# Side-chain substitutions in a minibinder against a Corynebacterium oxidoreductase

## The starting design

The target is an oxidoreductase from Corynebacterium, possibly a single domain of it, and the binder is an 80-residue miniprotein. All structures and binding outcomes reported here are computed, and none is measured.

Target sequence: MREADLRYLQEWVSTHAVVEAFVEPETIVNEMSVVLVDITGEFTRRRIGGPKGIDVISSTLGVPVYDVEETGYPQRMREKIERDRILRKREEQRERREKLQRERGESQ

Starting binder: MKLIIKVDEENSIELYLEEDGKWKLYIPYNISQELLEKIAKKILSLKNSGKLKRYSPSREERIGNYLVLSFKAEISEDLN

Here is the predicted structure of the unmutated complex.
Amino acid sequence: MREADLRYLQEWVSTHAVVEAFVEPETIVNEMSVVLVDITGEFTRRRIGGPKGIDVISSTLGVPVYDVEETGYPQRMREKIERDRILRKREEQRERREKLQRERGESQ
Amino acid sequence: MKLIIKVDEENSIELYLEEDGKWKLYIPYNISQELLEKIAKKILSLKNSGKLKRYSPSREERIGNYLVLSFKAEISEDLN
């Protein structure tokens, strides 16, 4: 686990309310990682390398640490992801309308 | 036991100390994002000012229409 990532996670815990940590398993493509989730469902993710990274996180962050395969992600996180997805779709629709307006203006 | 904490001029949150020795915050699922963010800022402010000592959150629970956040903490007497 990189020192810079540990410092980032410690800072995140200090600047967010009601933080829980969710350890994600190693896959063929990705290292083991941790997701921190706050009261609002905002989250951040950092790689922790392997099981030794779990020990570091458990001893240094002072927050509950869960195995995501056992507990799943908290519902507040799922709601935040869905809300962000809706906002992104609205932004994409706005950009498409603005592009069409520019194209009509350019042909004039 | 119940502790009432002002979030803004129109809103307060209630913390309940229950039989398991934990403080509980009941958050309705239909809460506005704006109010939820104000609650988050207030809790963080209390933590940073030292009014929530030995703060140790627990796993969220769903009870009816509420998301229940629980934690152990020593809450400053200045709030009582």

Along binder helix 1, Gln33 hydrogen-bonds to target Arg83, Leu36 rests on target Ile39 and Thr40, Ile43 and Leu44 cover the target stretch from Thr15 to Val18, and Lys47 bonds to the backbone of target Val13. From the binder's strands, Ile27 and Leu69 meet target Ile39, while Glu60 and Leu67 meet target Arg76. Binder Pro57 and Arg59 lie against target Pro64 and Tyr66, respectively.

Each round makes substitutions in the parent sequence, the best binder up to that point, and is compared with it.

## Helix 1 and the neighboring strands

Round 1. If the binder is given Gln33→Glu + Arg54→Ile + Ile63→Tyr, it is predicted to bind the target less well. Of the original residues, only Gln33 has a steady contact, its hydrogen bond to target Arg83. Glutamate should suit an arginine partner, but the variant has no reliable modelled pose, and the contacts do not explain the loss.

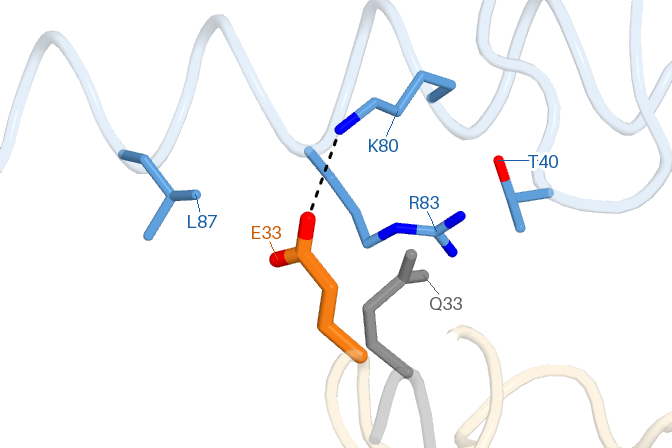
Gln33→Glu beside target Thr40, Lys80, Arg83 and Leu87, with the old side chain gray, the new one orange and target residues blue. These views use one predicted model apiece and draw its polar contacts as dashes; the text counts only contacts that most of the models share.

Round 2. The Leu44→Lys + Ser58→Thr variant is predicted to show far weaker binding than the parent sequence. Leu44 packs against target Thr15 and His16, whereas Ser58 only grazes target Glu20 and Tyr66. No dependable pose emerges, possibly because a charged lysine is a poor replacement for a nonpolar packing residue.

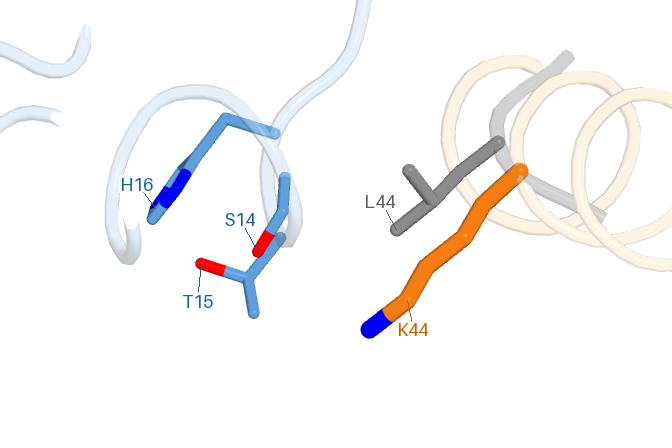
Leu44→Lys near target Ser14, Thr15 and His16, overlaid on the parent's pose.

Round 3. With Ile13→Leu + Arg54→Ile + Tyr55→Val in place, the target is predicted to be engaged less well. Tyr55 brushes target Val18, and the other two positions have no lasting contact. The variant's placement is uncertain, and these sparse contacts offer no explanation.

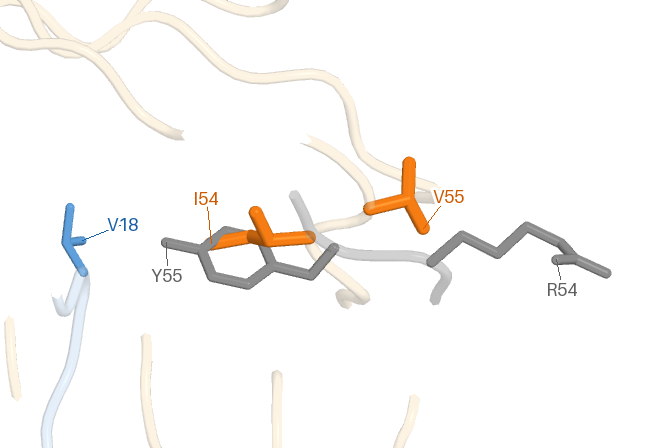
Arg54→Ile and Tyr55→Val near target Val18, overlaid on the parent's pose.

Round 4. The variant is Leu25→Arg + Gln33→Tyr + Leu44→Asn + Glu60→Tyr, and its predicted affinity falls sharply. In the parent, Glu60 forms a salt bridge with target Arg76 and a hydrogen bond to the backbone of target Gln75, although it also sits near the like-charged target Glu20. Tyrosine cannot keep the salt bridge, and asparagine offers less nonpolar surface than Leu44. Either could matter, but no credible pose is available.

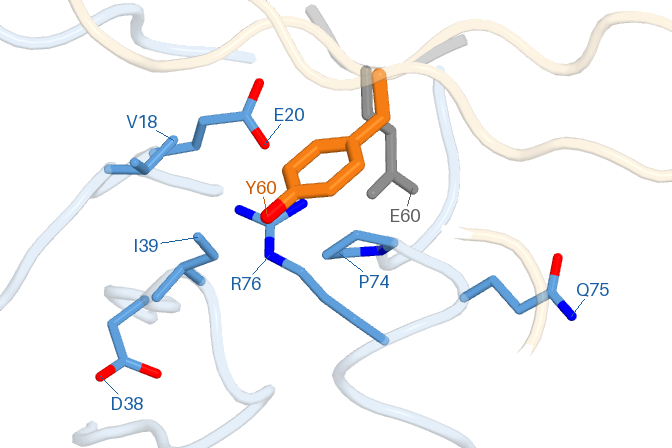
Glu60→Tyr among target Glu20, Pro74, Gln75 and Arg76, overlaid on the parent's pose.

## Around target Val18, Glu20 and Arg76

Round 5. Consider Lys47→Gln + Arg54→Ile, which is predicted to help binding. Position 47 exchanges its hydrogen bond to the backbone of target Val13 for one to the backbone of target Val18. Ile54 packs on that same valine, where arginine had no steady contact. Binder Ser58 gains a backbone bond to target Glu20, while binder Tyr29 leaves target Gln75 and binder Arg59 loses its backbone bond to target Tyr66.

The pair plausibly satisfies both the polar backbone and the nonpolar side chain of target Val18. Ile54 also appears in the lower-ranked variants of rounds 1 and 3, so it does not guarantee a gain. Both substitutions are carried forward.

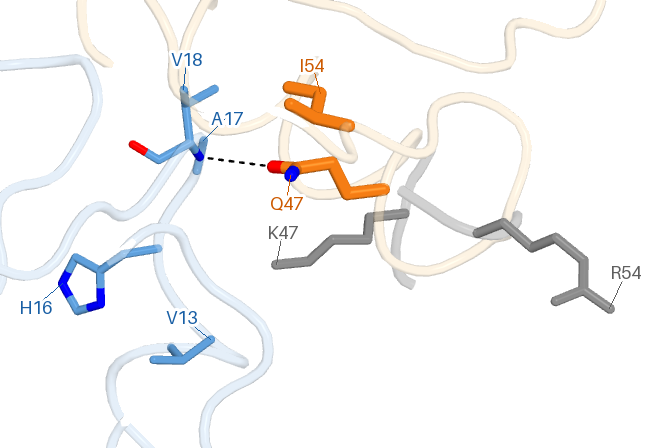
Lys47→Gln and Arg54→Ile beside target Val13, His16, Ala17 and Val18.

Round 6. For the Leu25→Arg + Ser58→Ala + Leu67→Met variant, binding is expected to be much weaker. Ser58 now bonds to target Glu20 through both backbone and side chain, and alanine lacks the necessary hydroxyl. Arginine also puts a charge where Leu25 skims the nonpolar target Ile39, and methionine alters the packing against target Arg76. Without a trustworthy pose, these remain candidate causes.

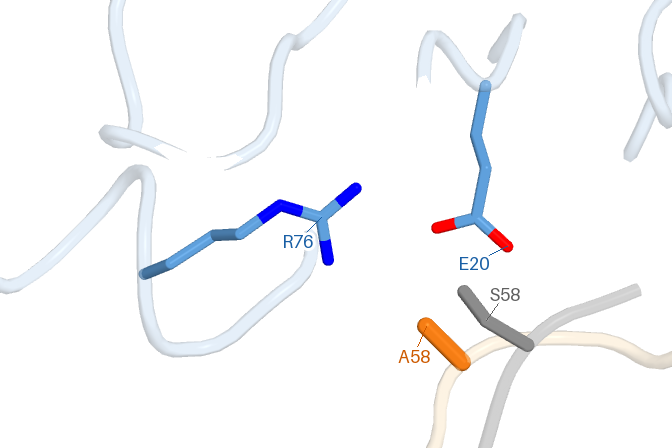
Ser58→Ala beside target Glu20 and Arg76.

Round 7. If the binder is given Ile27→Phe + Leu44→Tyr + Leu67→Tyr, it is predicted to bind far worse. The original side chains pack against target Ile39, Thr15 to Ala17, and Arg76, respectively. Aromatic rings may be too bulky for sites fitted to aliphatic residues, although the model finds no firm pose to confirm this.

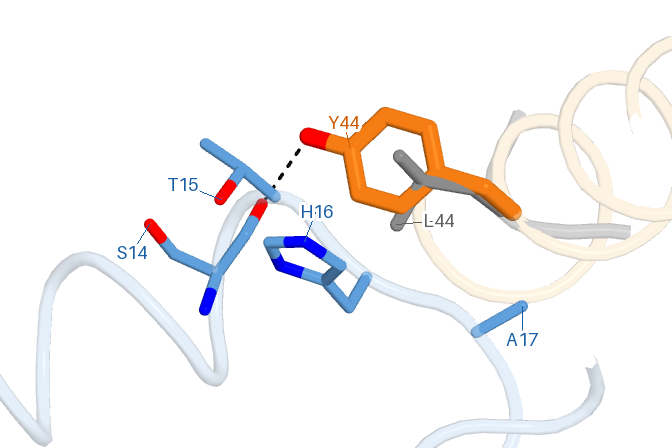
Leu44→Tyr beside target Ser14, Thr15, His16 and Ala17.

Round 8. The Ile27→Tyr + Tyr29→Lys + Asn48→Thr + Ile54→Gln variant is expected to bind more weakly than the parent sequence. Tyr27 only skims target Ile39, Lys29 gives up the tyrosine's packing and hydrogen bond with target Glu79, and Thr48 loses a faint contact with target Ser14. Gln54 trades packing on target Val18 for a hydrogen bond to target Glu20. The new bond apparently does not make up for the lost contacts.

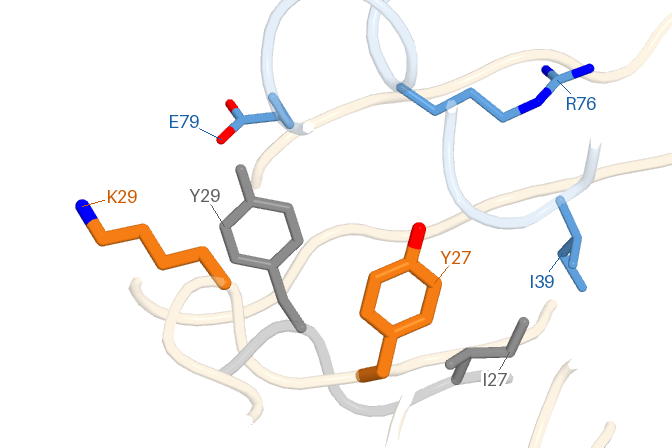
Tyr29→Lys and Ile27→Tyr near target Ile39, Arg76 and Glu79.

Round 9. With Glu10→Asp + Glu60→Pro in place, the target is expected to be engaged far less well. Glu10 has no regular target contact, whereas Glu60 bonds to the backbone of target Gln75 and Arg76 and pairs with the arginine's charge. Proline can do neither and tends to distort strands, making it the likelier cause. The variant cannot be placed with confidence.

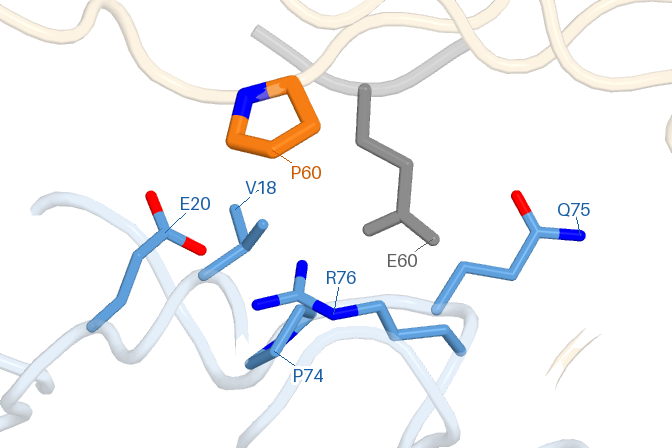
Glu60→Pro among target Val18, Glu20, Pro74, Gln75 and Arg76.

## The periphery and the edge near target Arg83

Round 10. The variant is Leu15→Ala + Lys22→Tyr + Lys72→Arg, and its predicted affinity rises greatly. None of these positions holds a steady target contact before or after. Elsewhere, binder Leu67 gains packing on target Gln75, while binder Ile27 and Glu60 lose packing on target Ile39 and Arg76, respectively. These shifts do not explain the gain, which may arise within the binder's own fold. All three substitutions join the parent sequence.

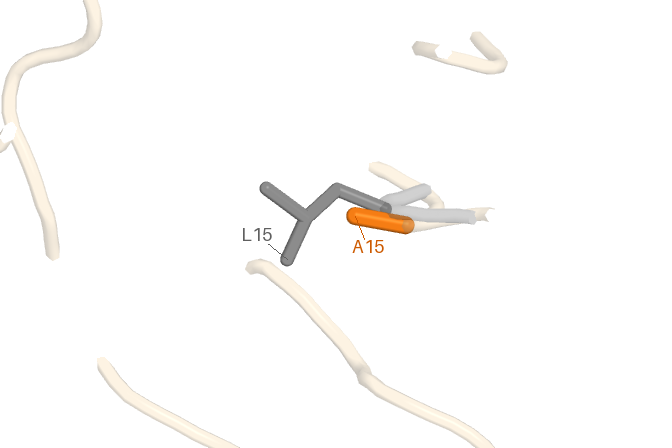
Leu15→Ala, with the old binder overlaid on the new pose and no target residue close enough to draw.

Round 11. Consider Gln33→Glu + Tyr55→Val + Leu79→Ile, which leaves predicted binding about the same. Glu33 replaces glutamine's packing on target Lys80 and hydrogen bond to target Arg83 with salt bridges to both. It also approaches target Asp84, whose like charge may offset the benefit. Positions 55 and 79 stay clear of the target, and the parent is retained.

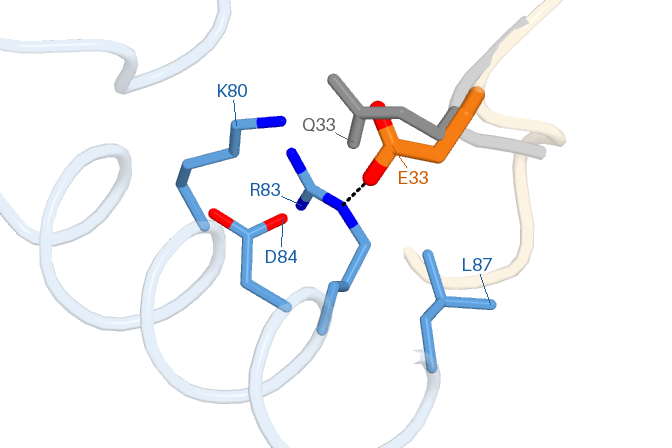
Gln33→Glu beside target Lys80, Arg83, Asp84 and Leu87.

Round 12. For the Tyr29→Phe + Ile31→Thr variant, we would expect binding on par with the parent's. Phe29 packs on target Glu79 as tyrosine does, suggesting that the hydroxyl is dispensable in this parent. Thr31 loses only a glancing contact with target Arg83, and packing elsewhere shows both gains and losses. Neither substitution is kept.

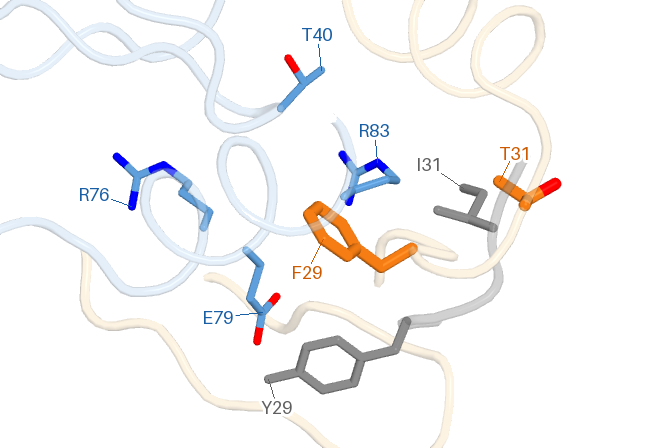
Tyr29→Phe and Ile31→Thr near target Thr40, Arg76, Glu79 and Arg83, with the old binder overlaid on the new pose.

## The binder's loops and the length of helix 1

Round 13. If the binder is given Tyr29→Met + Leu36→Tyr + Ser58→Lys + Leu67→His, it is predicted to bind much less well. Tyr36 adds packing on target Arg83, and His67 adds a hydrogen bond to target Glu79. However, Met29 scarcely reaches that glutamate, Lys58 loses the serine's bonds to target Glu20, and binder Ile54 comes off target Val18. At position 58, a complementary charge seems not to replace a short, well-placed hydrogen-bond donor.

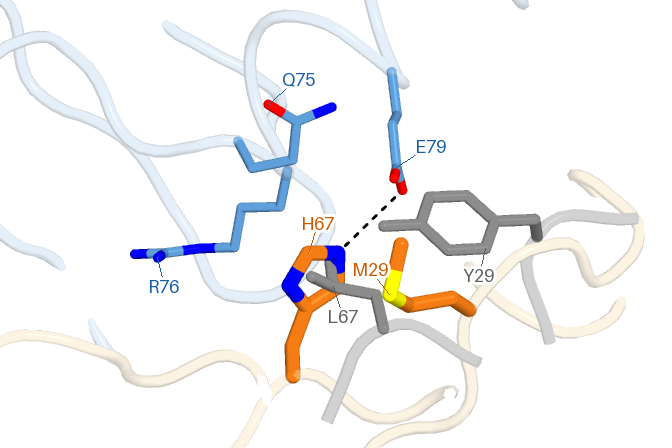
Leu67→His and Tyr29→Met beside target Gln75, Arg76 and Glu79.

Round 14. The Gln47→Ala + Ser58→Asp variant is predicted to show weaker binding than the parent sequence. Ala47 cannot bond to the backbone of target Val18, and Asp58 loses the serine's bonds to target Glu20, which probably repels it. Binder Glu60 also ends up near that acidic residue. The two substitutions' effects cannot be separated.

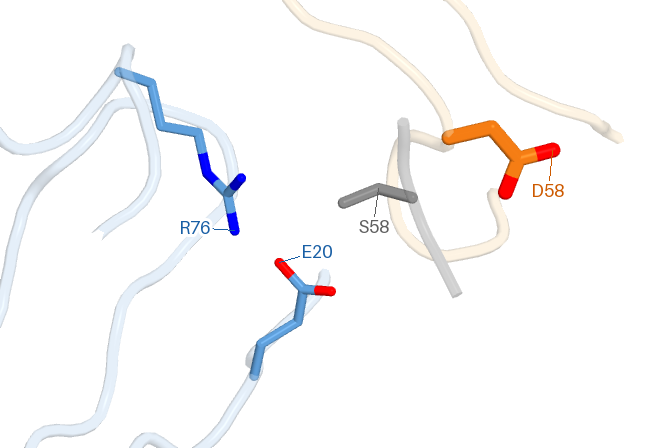
Ser58→Asp near target Glu20 and Arg76.

Round 15. With Gln33→Pro + Leu36→Met + Glu60→Asn + Leu67→Val in place, modelled engagement of the target is far poorer, and no reliable pose results. Asparagine lacks the charge that pairs Glu60 with target Arg76, and valine has less reach than Leu67 toward target Gln75 and Arg76. Proline also cannot supply Gln33's hydrogen bond to target Arg83. Several losses may therefore combine.

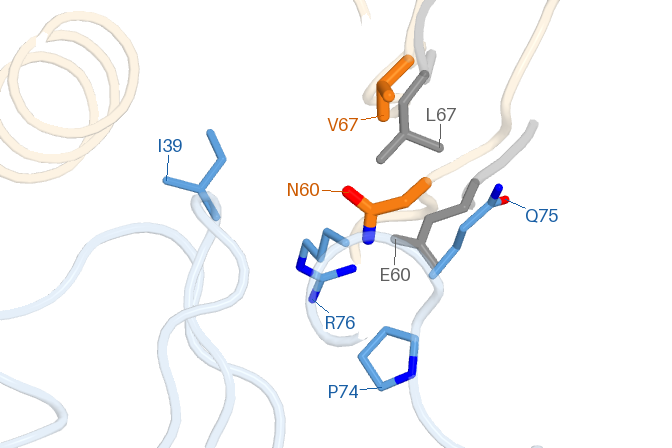
Glu60→Asn and Leu67→Val near target Ile39, Pro74, Gln75 and Arg76, overlaid on the parent's pose.

Round 16. The variant is Ala40→Ser + Gln47→Ser, and its predicted affinity decreases. Ser40 gains a hydrogen bond to target Asp38, where alanine made only light contacts nearby. Ser47 appears too short to reach the backbone of target Val18, and binder Ser58 and Tyr29 lose their hold on target Glu20 and Glu79, respectively. As in round 14, shortening residue 47 accompanies a weaker prediction.

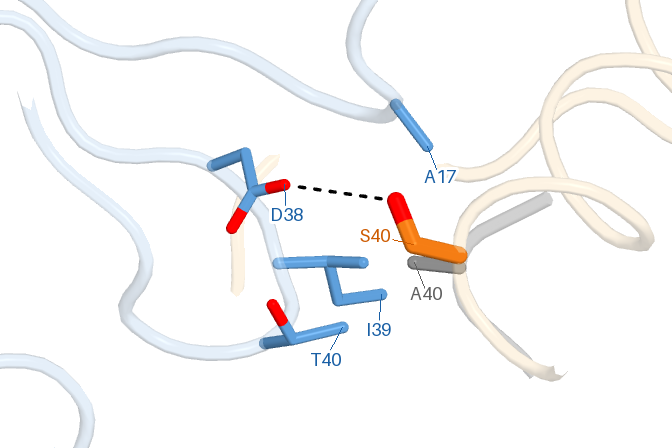
Ala40→Ser beside target Ala17, Asp38, Ile39 and Thr40.

Round 17. Consider Ala40→Trp + Leu44→Thr + Gln47→Leu, which is predicted to hurt binding severely. Tryptophan may crowd the space that Ala40 occupies beside target Ala17, Ile39 and Thr40. Threonine shortens the side chain covering target Thr15 to Ala17, and leucine cannot make Gln47's hydrogen bond. The pose is too uncertain to distinguish these explanations.

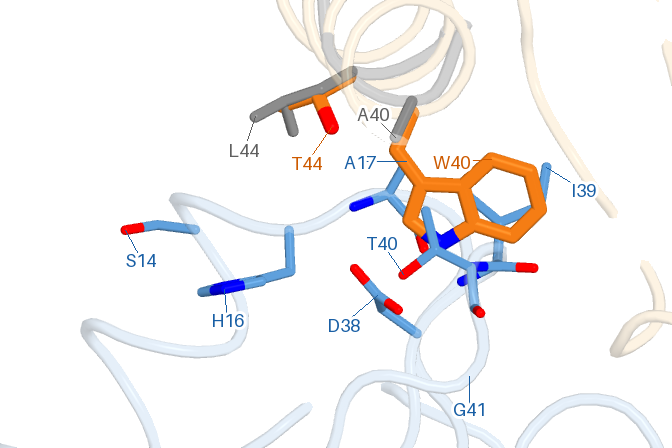
Ala40→Trp and Leu44→Thr near target His16, Ala17, Ile39 and Thr40, overlaid on the parent's pose.

Round 18. For the Gln33→His + Pro57→Ala variant, binding is expected to be far weaker. His33 loses glutamine's packing on target Lys80 and its bond to target Arg83. Ala57 gains a backbone bond to target Tyr66 but gives up proline's packing on that residue and on target Pro64. The side-chain bond from binder Ser58 to target Glu20 also disappears, suggesting that proline helps hold this loop in shape.

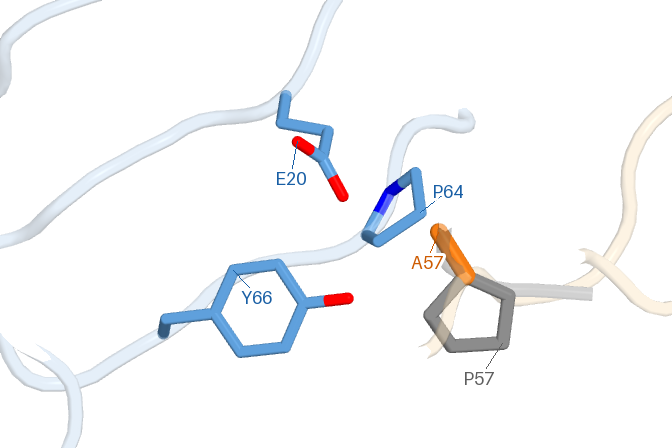
Pro57→Ala beside target Glu20, Pro64 and Tyr66.

Round 19. If the binder is given Asn30→Asp + Ser45→Glu + Ile63→Tyr + Leu79→Ile, it is predicted to bind better. None of these positions contacts the target steadily in either design, so the contacts leave the gain unexplained. Added negative charge or a steadier fold could contribute. All four substitutions are kept.

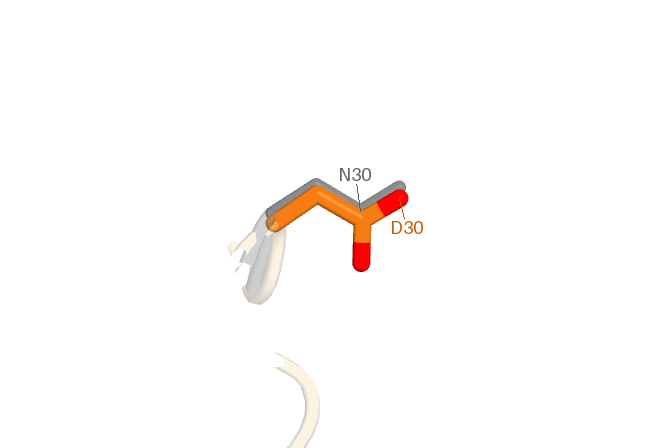
Asn30→Asp, with no target residue close enough to draw.

## The final design

The round 19 variant is the best overall. It has a confidently modelled interface and is predicted to bind far better than the starting design. It carries Leu15→Ala + Lys22→Tyr + Asn30→Asp + Ser45→Glu + Lys47→Gln + Arg54→Ile + Ile63→Tyr + Lys72→Arg + Leu79→Ile.

Final binder: MKLIIKVDEENSIEAYLEEDGYWKLYIPYDISQELLEKIAKKILELQNSGKLKIYSPSREERYGNYLVLSFRAEISEDIN

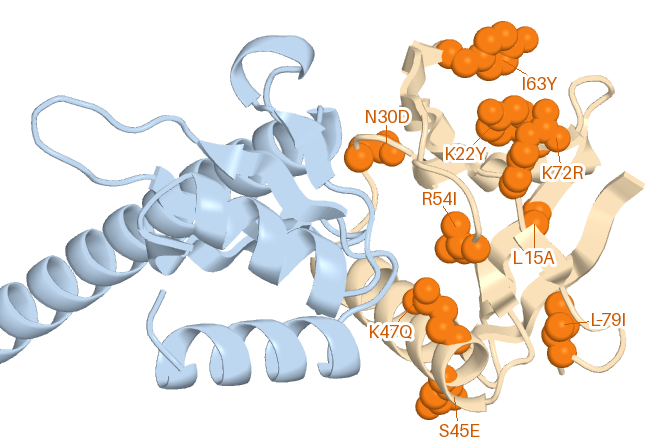
The final complex, with the target pale blue, the binder pale orange and side chains that differ from the start as orange spheres.

## What the target wants from a binder

The predictions favor paired polar and nonpolar contacts at target Val18: binder Gln47 reaches its backbone and binder Ile54 covers its side chain. They also favor binder Ser58 bonding to target Glu20, binder Pro57 resting on target Pro64 and Tyr66, and binder Glu60 pairing with target Arg76 and the adjacent backbone.

Aliphatic binder residues supply much of the remaining packing: Leu36 on target Thr40, Ile43 and Leu44 along target Thr15 to Ala17, Leu67 on target Gln75 and Arg76, and Leu69 on target Ile39. At the edge, binder position 29 suits tyrosine or phenylalanine against target Glu79, and position 33 accepts glutamine or glutamate beside target Lys80 and Arg83. Positions outside the interface also merit testing, since changes there accompany predicted gains.

Because substitutions are tested in groups, the cautions are inferences. The predictions disfavor removing the charge at binder position 60, shortening Gln47, replacing Leu44, Pro57 or Ser58, and introducing large rings at positions 27, 40 or 67. They also argue against gaining a new hydrogen bond at the cost of established contacts.